Replacements in an antibody Fv against ribosomal protein bS20

The binder covers a mostly helical surface of small ribosomal subunit protein bS20 from Prochlorococcus marinus. The surface runs from a loop and its neighbouring acidic residues, across a hydrophobic patch edged with lysines, to the C-terminal tail. Every structure and binding outcome here is computed, and none is measured in an experiment.

Target sequence: MANNKSAKKRIQIAERNRLNNKSYKSTVRTLTKKTLENCEKYKKEPNEDNMNLVKTSLNKAFSLIDKAVKKNVLHKNNGANKKSKINKFVKTALNIK

Starting antibody Fv: VH: QVQLVQSGAEVKKPGASVKVSCKASGYTLLDADSNWMRQAPGQGLEWMGWIDPKFDFRKYADKFQGRVTFTLDTSISTAYMELSRLRSDDTAVYYCARGIERPHGPLAYWGQGTLVTVSS VL: DVVMTQSPLSLPVTLGQPASISCRSSQSLVSSDGDNNLHWYLQKPGQSPQLLIYKASNRFSGVPDRFSGSGSGTDFTLKISRVEAEDVGVYYCMQGWYAQYTFGQGTKLEIK

This is the structural model for those sequences.
Amino acid sequence: MANNKSAKKRIQIAERNRLNNKSYKSTVRTLTKKTLENCEKYKKEPNEDNMNLVKTSLNKAFSLIDKAVKKNVLHKNNGANKKSKINKFVKTALNIK
Amino acid sequence: QVQLVQSGAEVKKPGASVKVSCKASGYTLLDADSNWMRQAPGQGLEWMGWIDPKFDFRKYADKFQGRVTFTLDTSISTAYMELSRLRSDDTAVYYCARGIERPHGPLAYWGQGTLVTVSS
Amino acid sequence: DVVMTQSPLSLPVTLGQPASISCRSSQSLVSSDGDNNLHWYLQKPGQSPQLLIYKASNRFSGVPDRFSGSGSGTDFTLKISRVEAEDVGVYYCMQGWYAQYTFGQGTKLEIK
Repeated sequence: MANNKSAKKRIQIAERNRLNNKSYKSTVRTLTKKTLENCEKYKKEPNEDNMNLVKTSLNKAFSLIDKAVKKNVLHKNNGANKKSKINKFVKTALNIK
Repeated sequence: QVQLVQSGAEVKKPGASVKVSCKASGYTLLDADSNWMRQAPGQGLEWMGWIDPKFDFRKYADKFQGRVTFTLDTSISTAYMELSRLRSDDTAVYYCARGIERPHGPLAYWGQGTLVTVSS
Repeated sequence: DVVMTQSPLSLPVTLGQPASISCRSSQSLVSSDGDNNLHWYLQKPGQSPQLLIYKASNRFSGVPDRFSGSGSGTDFTLKISRVEAEDVGVYYCMQGWYAQYTFGQGTKLEIK
């Protein structure tokens, strides 16, 4: 073993990066689910508060997707596709264009 | 200073379409929803819908669903309202307006209005 | 749709006297945070509408303090403590709470 301290450092960095990537992907999925739940709430009561819940959770999901692209957790095109799919689902659920 | 400047008056025949522009200055198009209203001569105000530039969402009033389209050109800070299959009762002054709060708040800033006359 | 009903529809007022305009909505406009989502606009002759009062009682920037708004739920009032010549025009209430935004019919204020 040429440098046991250096090898341990690289393993720690790799594991931290793996956990961060998993955390980003899991959080994106959670915020997407929350956005869809808020869409159901708006359909039941189509008021400004419920529209705000949809837009706020959608904004959080988009912000996290952008962070994931910036950190190379997601490719740029994959991030754009995720945003487009979420947005289309929301428009259909809210019966808006 | 926030300003909304609309395109000039138009005269159209029944069955035609009209596209009204609304150019924003003093803040970006992405900062607030754009709302469209109209006012027939001697009548009250009527809301036509809004467009949210952040998510590219459009809500049309039920009365106009299927005849109206809202678009944006963010490169020139301009919103558009297109109304198709015009009838004489579409003769009105058309207004764009923007709020000061998100998602949708009071309409604080209004364009000068665009008269659209539909006559045979 | 939420129906907004204004009264009176015509309001002749003597210069310097108070004026009061009522607006009633067919449904409550109260948000979960307690805000009343009712807004008042003035359209002066030949002009675009301008915002006066938002969320029932908040004066918009530059609006004189002789204008005040009150009410909650379904019943709202706009008051002008002393009418001036520049106050002439049509006053509209508007709800932006439910998905189809609606205006009242308008109240035409004139100096008699």

Numbering is sequential along each chain and follows no antibody scheme. Binder residues are marked heavy or light, and each step starts from the best design so far.

Step 1. The variant with heavy F55Y and light W97Y is predicted to bind about as strongly as the start. In CDR-H2, heavy F55 lies against target K55, L58, N59 and F62. Tyrosine gives up target F62 but hydrogen bonds to target N59 and the backbone of target K55. In CDR-L3, light Y97 trades the tryptophan's packing on target E48 for hydrogen bonds to target N47 and D49. These polar gains may only balance the losses, which include a salt bridge from heavy D33 to target K55. The starting design stays.

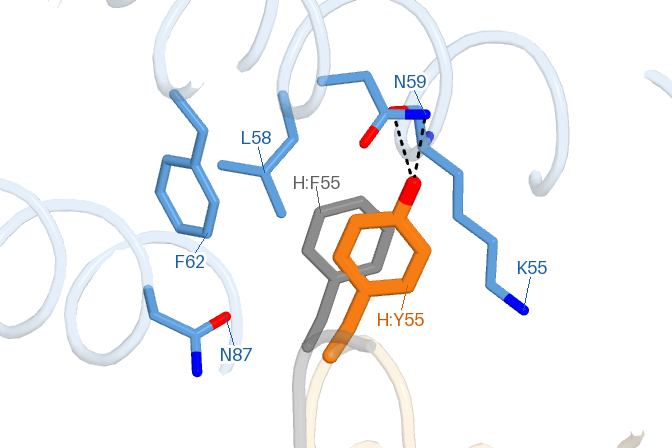
Heavy F55Y, with the old side chain in gray, the new one in orange, and target K55, L58, N59, F62 and N87 in blue. Each close-up shows one of several predicted models, with close polar atoms joined by dashes; only those that persist from model to model count as bonds in the text.

Step 2. The likely effect of heavy F57I is that predicted binding gets slightly stronger. This CDR-H2 phenylalanine rests on target L58, V90, K91 and I96. Isoleucine keeps the first two and meets target L94 in place of the others. Nearby, heavy R58 lets go of target K97 and forms a backbone hydrogen bond to target N95. A branched aliphatic side chain appears to suit this hydrophobic patch, though the small gain could also come from the rearranged neighbours. Heavy I57 is carried forward.

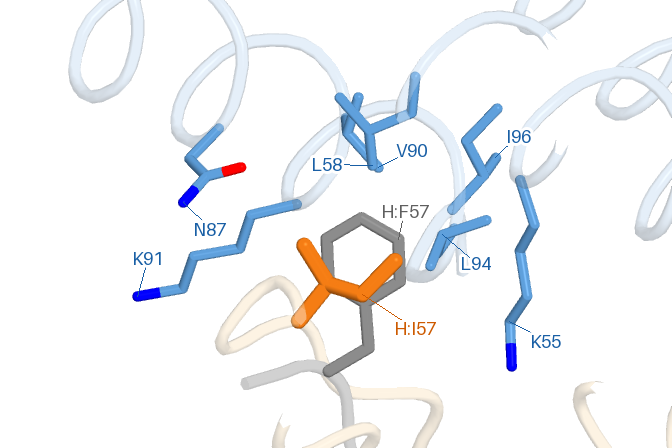
Heavy F57I beside target L58, V90, K91, L94 and I96.

Step 3. Light W97F with light Y101N is expected to impair binding. Phenylalanine reproduces the tryptophan's contacts with target N47, E48 and D49. Further along CDR-L3, light Y101 hydrogen bonds to target E48, whereas the shorter asparagine makes no lasting contact. That loss is a plausible cause, but the pair does not separate the two effects. Neither replacement is kept.

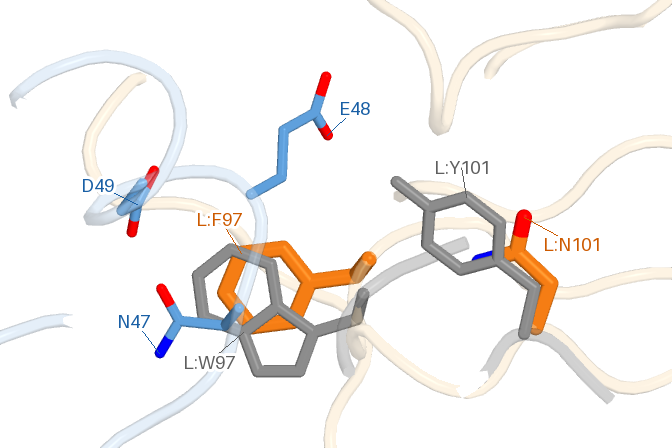
Light W97F and light Y101N with target N47, E48 and D49.

Step 4. Heavy H104V with light Y98H is worth a look, because it is predicted to impair binding severely. Heavy H104, in CDR-H3, hydrogen bonds to target E48 and K55, and valine, which has no polar group, only grazes them. Light Y98 lies against target N47, while histidine merely brushes target P46. Loosening two loops around the same end of the site may explain the size of the drop. Both replacements are discarded.

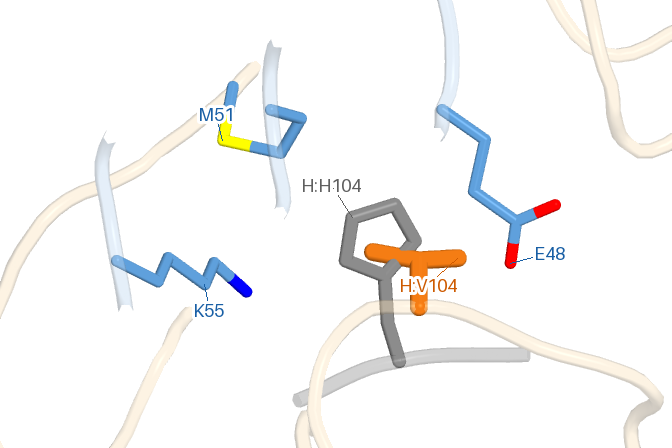
Heavy H104V near target E48, M51 and K55.

Step 5. The variant with heavy F55Y and heavy I57W is predicted to bind more strongly. Where isoleucine touches target L58, V90 and L94, tryptophan spreads over target M51, K55, L58, V90, K91 and I96 and hydrogen bonds to target N87. Heavy Y55 again exchanges contact with target F62 for a hydrogen bond to target N59. An indole offers both a broad nonpolar face and a hydrogen bond donor, which seems well suited to this patch, although the gain belongs to the pair. Both are carried forward.

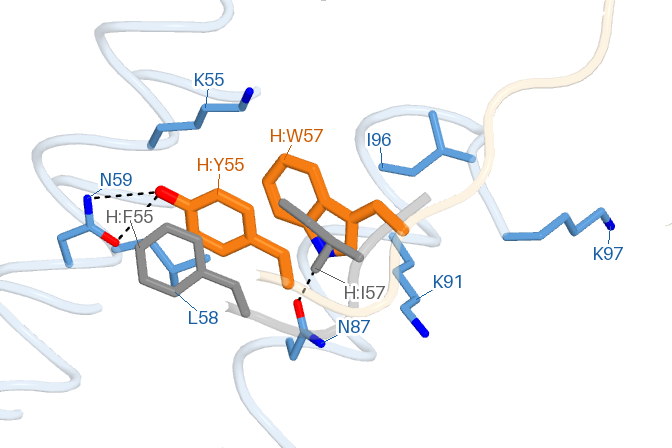
Heavy I57W and heavy F55Y among target K55, L58, N59, N87, K91 and I96.

Step 6. The likely effect of heavy Y55F with light W97Y is that modelled binding gets neither stronger nor weaker. Heavy F55 recovers target F62 and loses the hydrogen bond to target N59, which heavy K54 now supplies. Light Y97 adds hydrogen bonds to target N47 and D49, while light Y101 loses its bond to target E48. As in step 1, these aromatic exchanges look roughly even. The best design so far is unchanged.

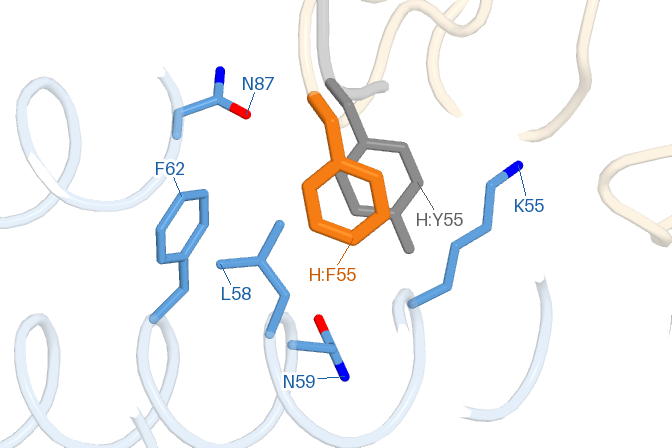
Heavy Y55F with target K55, L58, N59, F62 and N87.

Step 7. Heavy Y55T with light Y98R makes little difference to predicted binding. Threonine holds none of the tyrosine's contacts with target K55, L58, N59 and N87. In the light chain, arginine keeps the contact with target N47, adds target P46 and forms a salt bridge with target E45. A gain at the acidic loop may offset a loss on the helices, or both may matter little. Neither is kept.

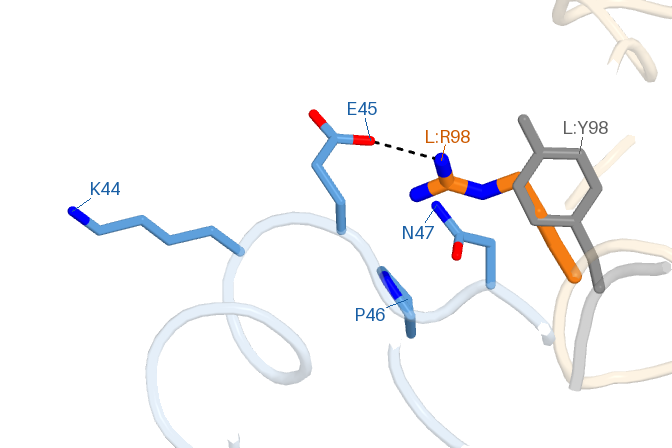
Light Y98R beside target K44, E45, P46 and N47.

Step 8. Heavy D52K with light W97F is worth a look, because it is predicted to improve binding. Heavy D52, in CDR-H2, forms a salt bridge with target K55. The new lysine lies against that same residue, bringing two positive charges together. Light F97 retains the tryptophan's packing on target N47, E48 and D49 and its backbone hydrogen bond with target E48, while light Y101 loses its own bond to that glutamate. The contacts do not explain the gain, and neither replacement can be credited alone. Both are carried forward.

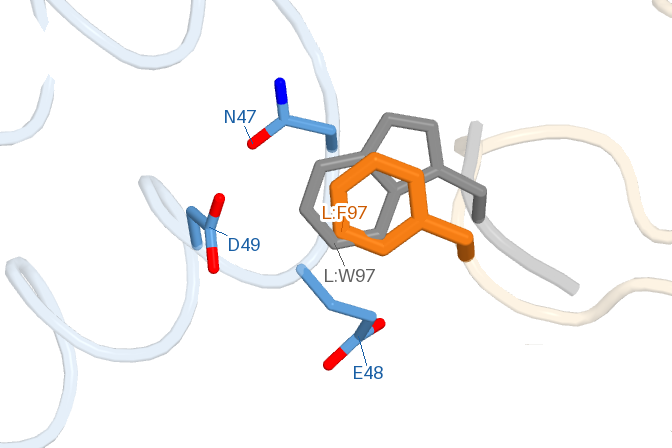
Light W97F against target N47, E48 and D49.

Step 9. The light G96Y variant is expected to bind about as strongly as the best design so far. This CDR-L3 glycine sits at the fringe of target E48, and the much larger tyrosine engages it no further. Heavy E101 gains a hydrogen bond to target N52 but also approaches the like charge of target E48. The ring seems to find nothing useful to cover, and glycine stays.

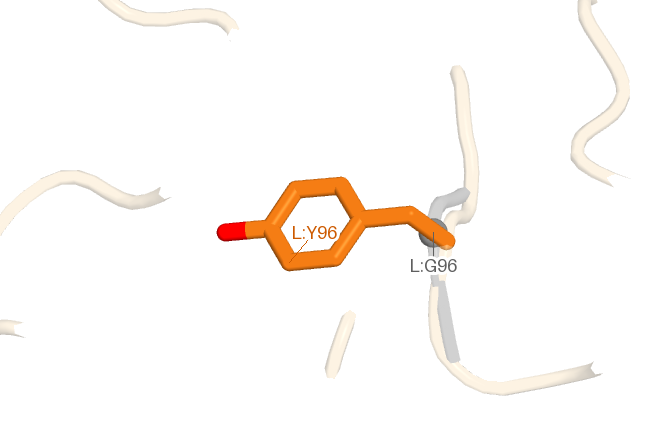
Light G96Y, with no target residue close enough to be drawn.

Step 10. The likely effect of heavy W57I with light A99I is that computed binding gets much weaker. Heavy I57 touches only target M51 and K91, abandoning target K55, L58, V90, L94 and I96 and the hydrogen bond to target N87. Adjacent backbone bonds to target K91 and K97 also go. Light I99 keeps the alanine's backbone bond with target P46 and adds packing there and on target Y42. Uncovering the hydrophobic patch is the likelier cause, but heavy I57 is acceptable in step 2, so the changed surroundings or light I99 may contribute. The pair is dropped.

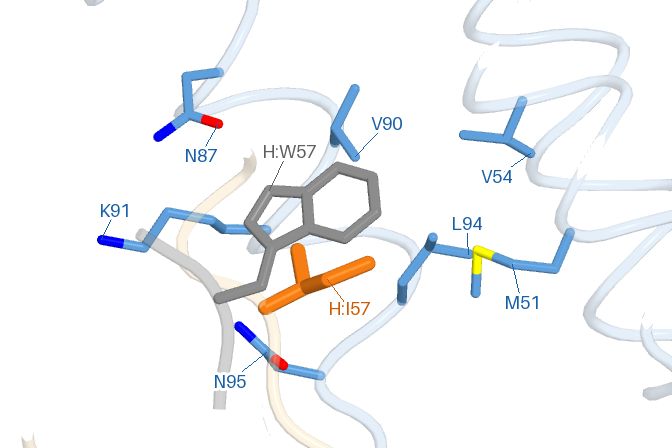
Heavy W57I with target M51, V54, N87, V90, K91 and L94.

Step 11. Heavy Y55D with heavy R58Y leaves predicted binding about where it is. Aspartate swaps the tyrosine's contacts with target L58, N59 and N87 for a salt bridge with target K55, while heavy D56 loses its bridge to target K91. Heavy Y58, like the arginine, lies along target K97 and pairs with its backbone, a bond that needs no particular side chain. The new charge pair may make up for the lost contacts. Neither replacement is kept.

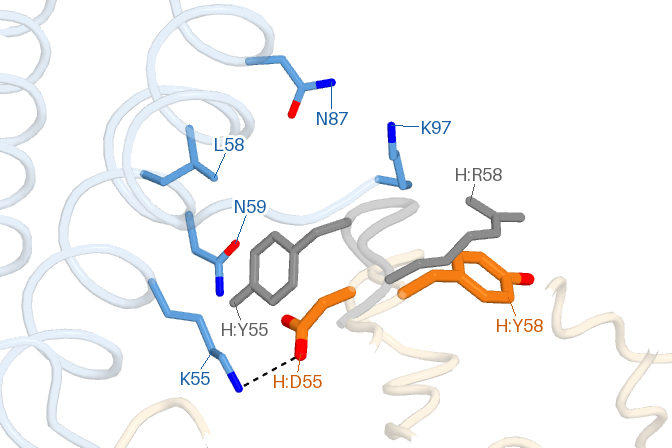
Heavy Y55D and heavy R58Y with target K55, L58, N59, N87 and K97.

Step 12. Heavy W57Q with light S31K is worth a look, because it is expected to weaken binding greatly. Of the tryptophan's partners, glutamine retains only target I96. In CDR-L1, light S31 hardly reaches target D49, whereas lysine forms a salt bridge with target E48. The binder shifts on the target, and heavy K52 and Y55 come away from target K55. A flexible polar side chain is presumably a poor cover for the hydrophobic patch, though the new bridge could also encourage the shift. Both are discarded.

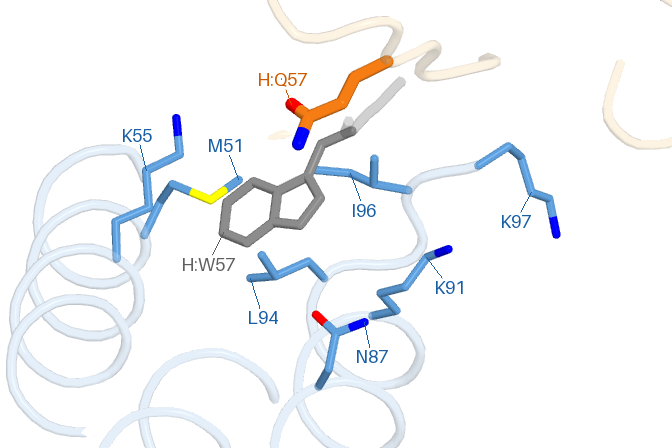
Heavy W57Q with target M51, K55, N87, K91, L94 and I96.

Step 13. The variant with heavy R58T and light Y101R is predicted to bind less strongly. Threonine preserves the backbone bond with target K97 but not the arginine's packing, and framework residue heavy Y60 also leaves that lysine. Light Y101 by now only skims target E48, and arginine forms a salt bridge to it. The cost may lie in a looser hold on the tail or in burying the new charge. The best design so far stands.

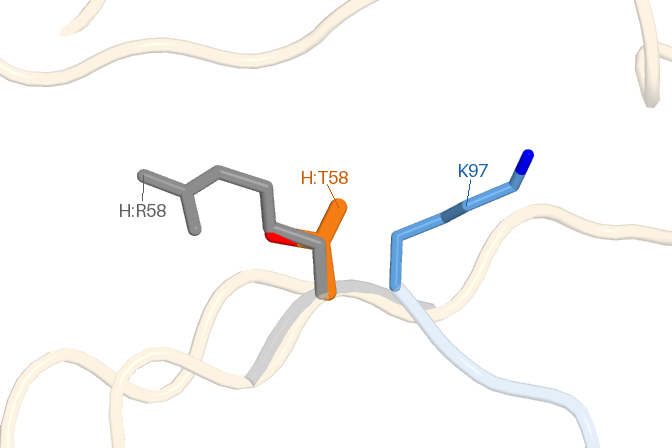
Heavy R58T beside target K97.

Step 14. The likely effect of heavy H104R with light S32K is that predicted binding stays about the same. Heavy H104 scarcely meets target E48 in this design. Arginine forms a salt bridge to it and hydrogen bonds to target N52, but sits near the positive target K55. Light K32 keeps the backbone bond to target D49 and replaces the serine's side-chain hydrogen bond with packing. Gains and penalties may cancel, and neither replacement is kept.

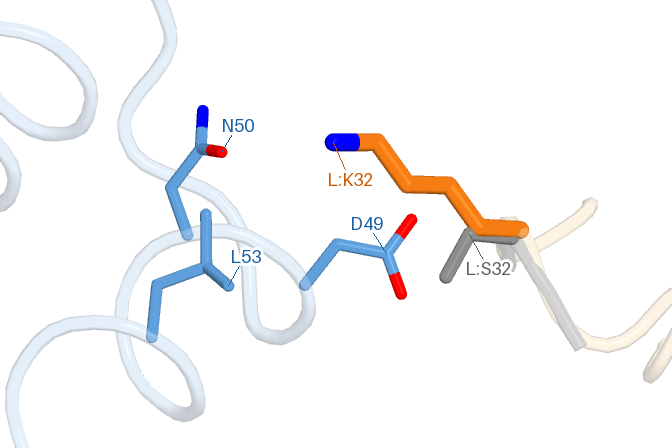
Light S32K near target D49, N50 and L53.

Step 15. Heavy H104R with light S32R makes no real difference to modelled binding. Here heavy R104 approaches target K55 without bridging to target E48. Light R32 loses the serine's side-chain bond to target D49, rests against that residue instead and hydrogen bonds to target N50. Neither basic residue tried at light 32 forms a salt bridge, which may be why the added charge brings little. The pair is set aside.

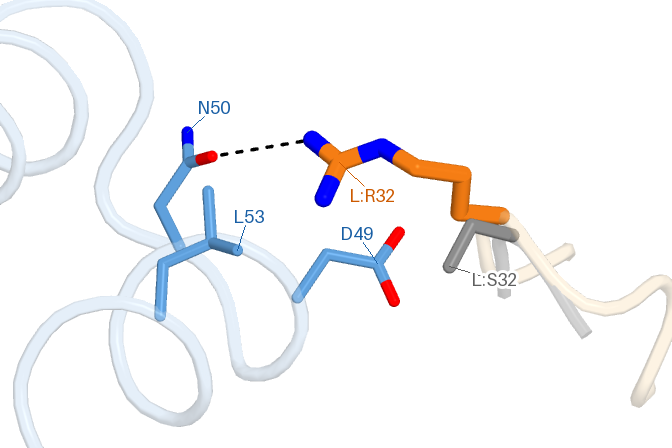
Light S32R near target D49, N50 and L53.

Step 16. Heavy H104K with light G96N is worth a look, because it hardly moves predicted binding. Lysine lies more fully against target E48 than histidine does, but is also close to target K55. Asparagine, like glycine, stays at the margin of target E48. With both an acid and a base beside heavy 104, a positive charge there plausibly meets as much repulsion as attraction. Neither is kept.

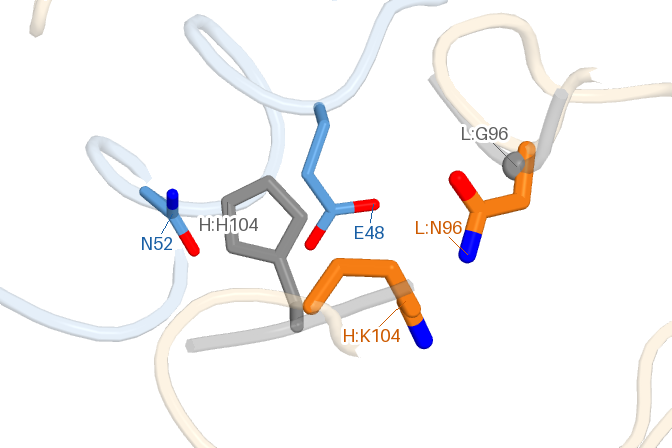
Heavy H104K and light G96N with target E48 and N52.

Step 17. The variant with heavy W57D and light Y98M is predicted to bind far less strongly. Beforehand, heavy W57 covers the hydrophobic patch and light Y98 leans on target N47. The variant cannot be placed reliably on the target, so there are no new contacts to read. A small charged residue would be costly to bury in that patch, which agrees with steps 10 and 12 in pointing to the lost tryptophan, though methionine may share the blame. Both are discarded.

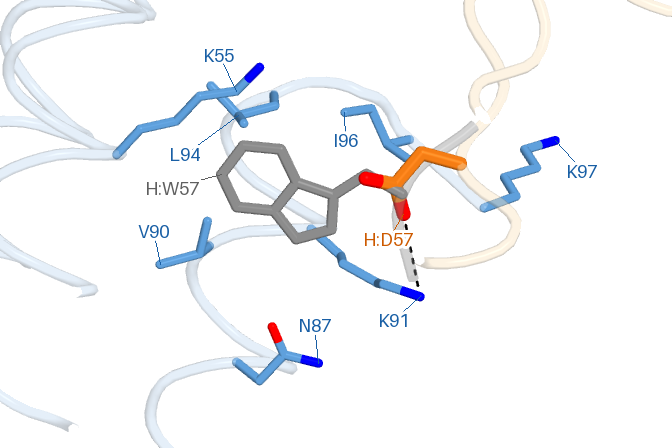
Heavy W57D with target K55, N87, V90, K91, L94 and I96.

Step 18. The likely effect of light G96R is that computed binding gets neither stronger nor weaker. Despite its opposite charge, arginine has only the same marginal contact with target E48 as glycine. Elsewhere, heavy W50 and K59 gain target I96, while heavy W57 loses target M51. As with tyrosine and asparagine, the side chain at light 96 appears to contribute little. Glycine stays.

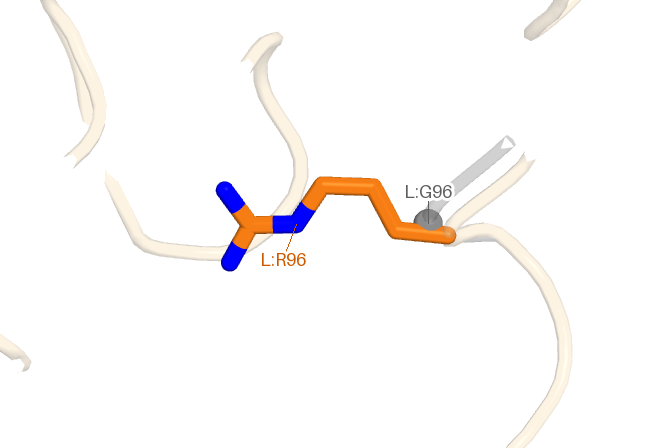
Light G96R, with no target residue near enough to be drawn.

The best design overall is the one from step 8, which differs from the start by heavy D52K, F55Y and F57W and light W97F. It is predicted to bind far better than the start, and its interface is modelled with confidence.

Final sequence: VH: QVQLVQSGAEVKKPGASVKVSCKASGYTLLDADSNWMRQAPGQGLEWMGWIKPKYDWRKYADKFQGRVTFTLDTSISTAYMELSRLRSDDTAVYYCARGIERPHGPLAYWGQGTLVTVSS VL: DVVMTQSPLSLPVTLGQPASISCRSSQSLVSSDGDNNLHWYLQKPGQSPQLLIYKASNRFSGVPDRFSGSGSGTDFTLKISRVEAEDVGVYYCMQGFYAQYTFGQGTKLEIK

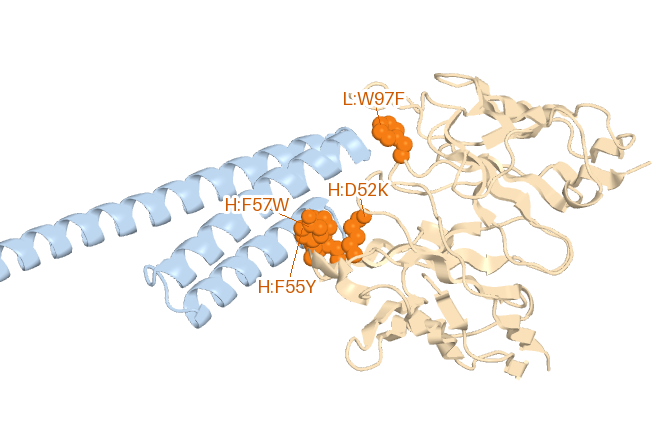
The whole final complex, with the target in pale blue, the binder in pale orange and the side chains that differ from the start as orange spheres.

Against this target, the predictions favor a CDR-H2 that covers the hydrophobic patch of target M51, L58, V90, L94 and I96. Tryptophan at heavy 57 does this best and also hydrogen bonds to target N87. It is never changed alone, but every pair that removes it fares far worse. Size is not the whole explanation, since isoleucine slightly outperforms phenylalanine. Around it, the favored design has aspartate at heavy 56 pairing with target K91, and a large side chain at heavy 58 lying along target K97 together with heavy Y60. Tyrosine at heavy 55 fits against target K55, L58 and N59, although other residues are tolerated there in paired replacements. Lysine at heavy 52 is favored together with light F97, for no reason evident in the contacts.

At the acidic end, the predictions favor an aromatic residue at light 97 over target N47, E48 and D49, tyrosine or perhaps arginine at light 98 against target N47, and backbone hydrogen bonds from light 32, 97 and 99. Light 96 tolerates varied side chains, and no variant adding positive charge at this end improves predicted binding. The main thing to avoid is a polar or charged residue at heavy 57. Valine at heavy 104 with histidine at light 98 is also strongly disfavored, and threonine at heavy 58 or loss of light Y101 calls for caution, though each is seen only alongside another replacement.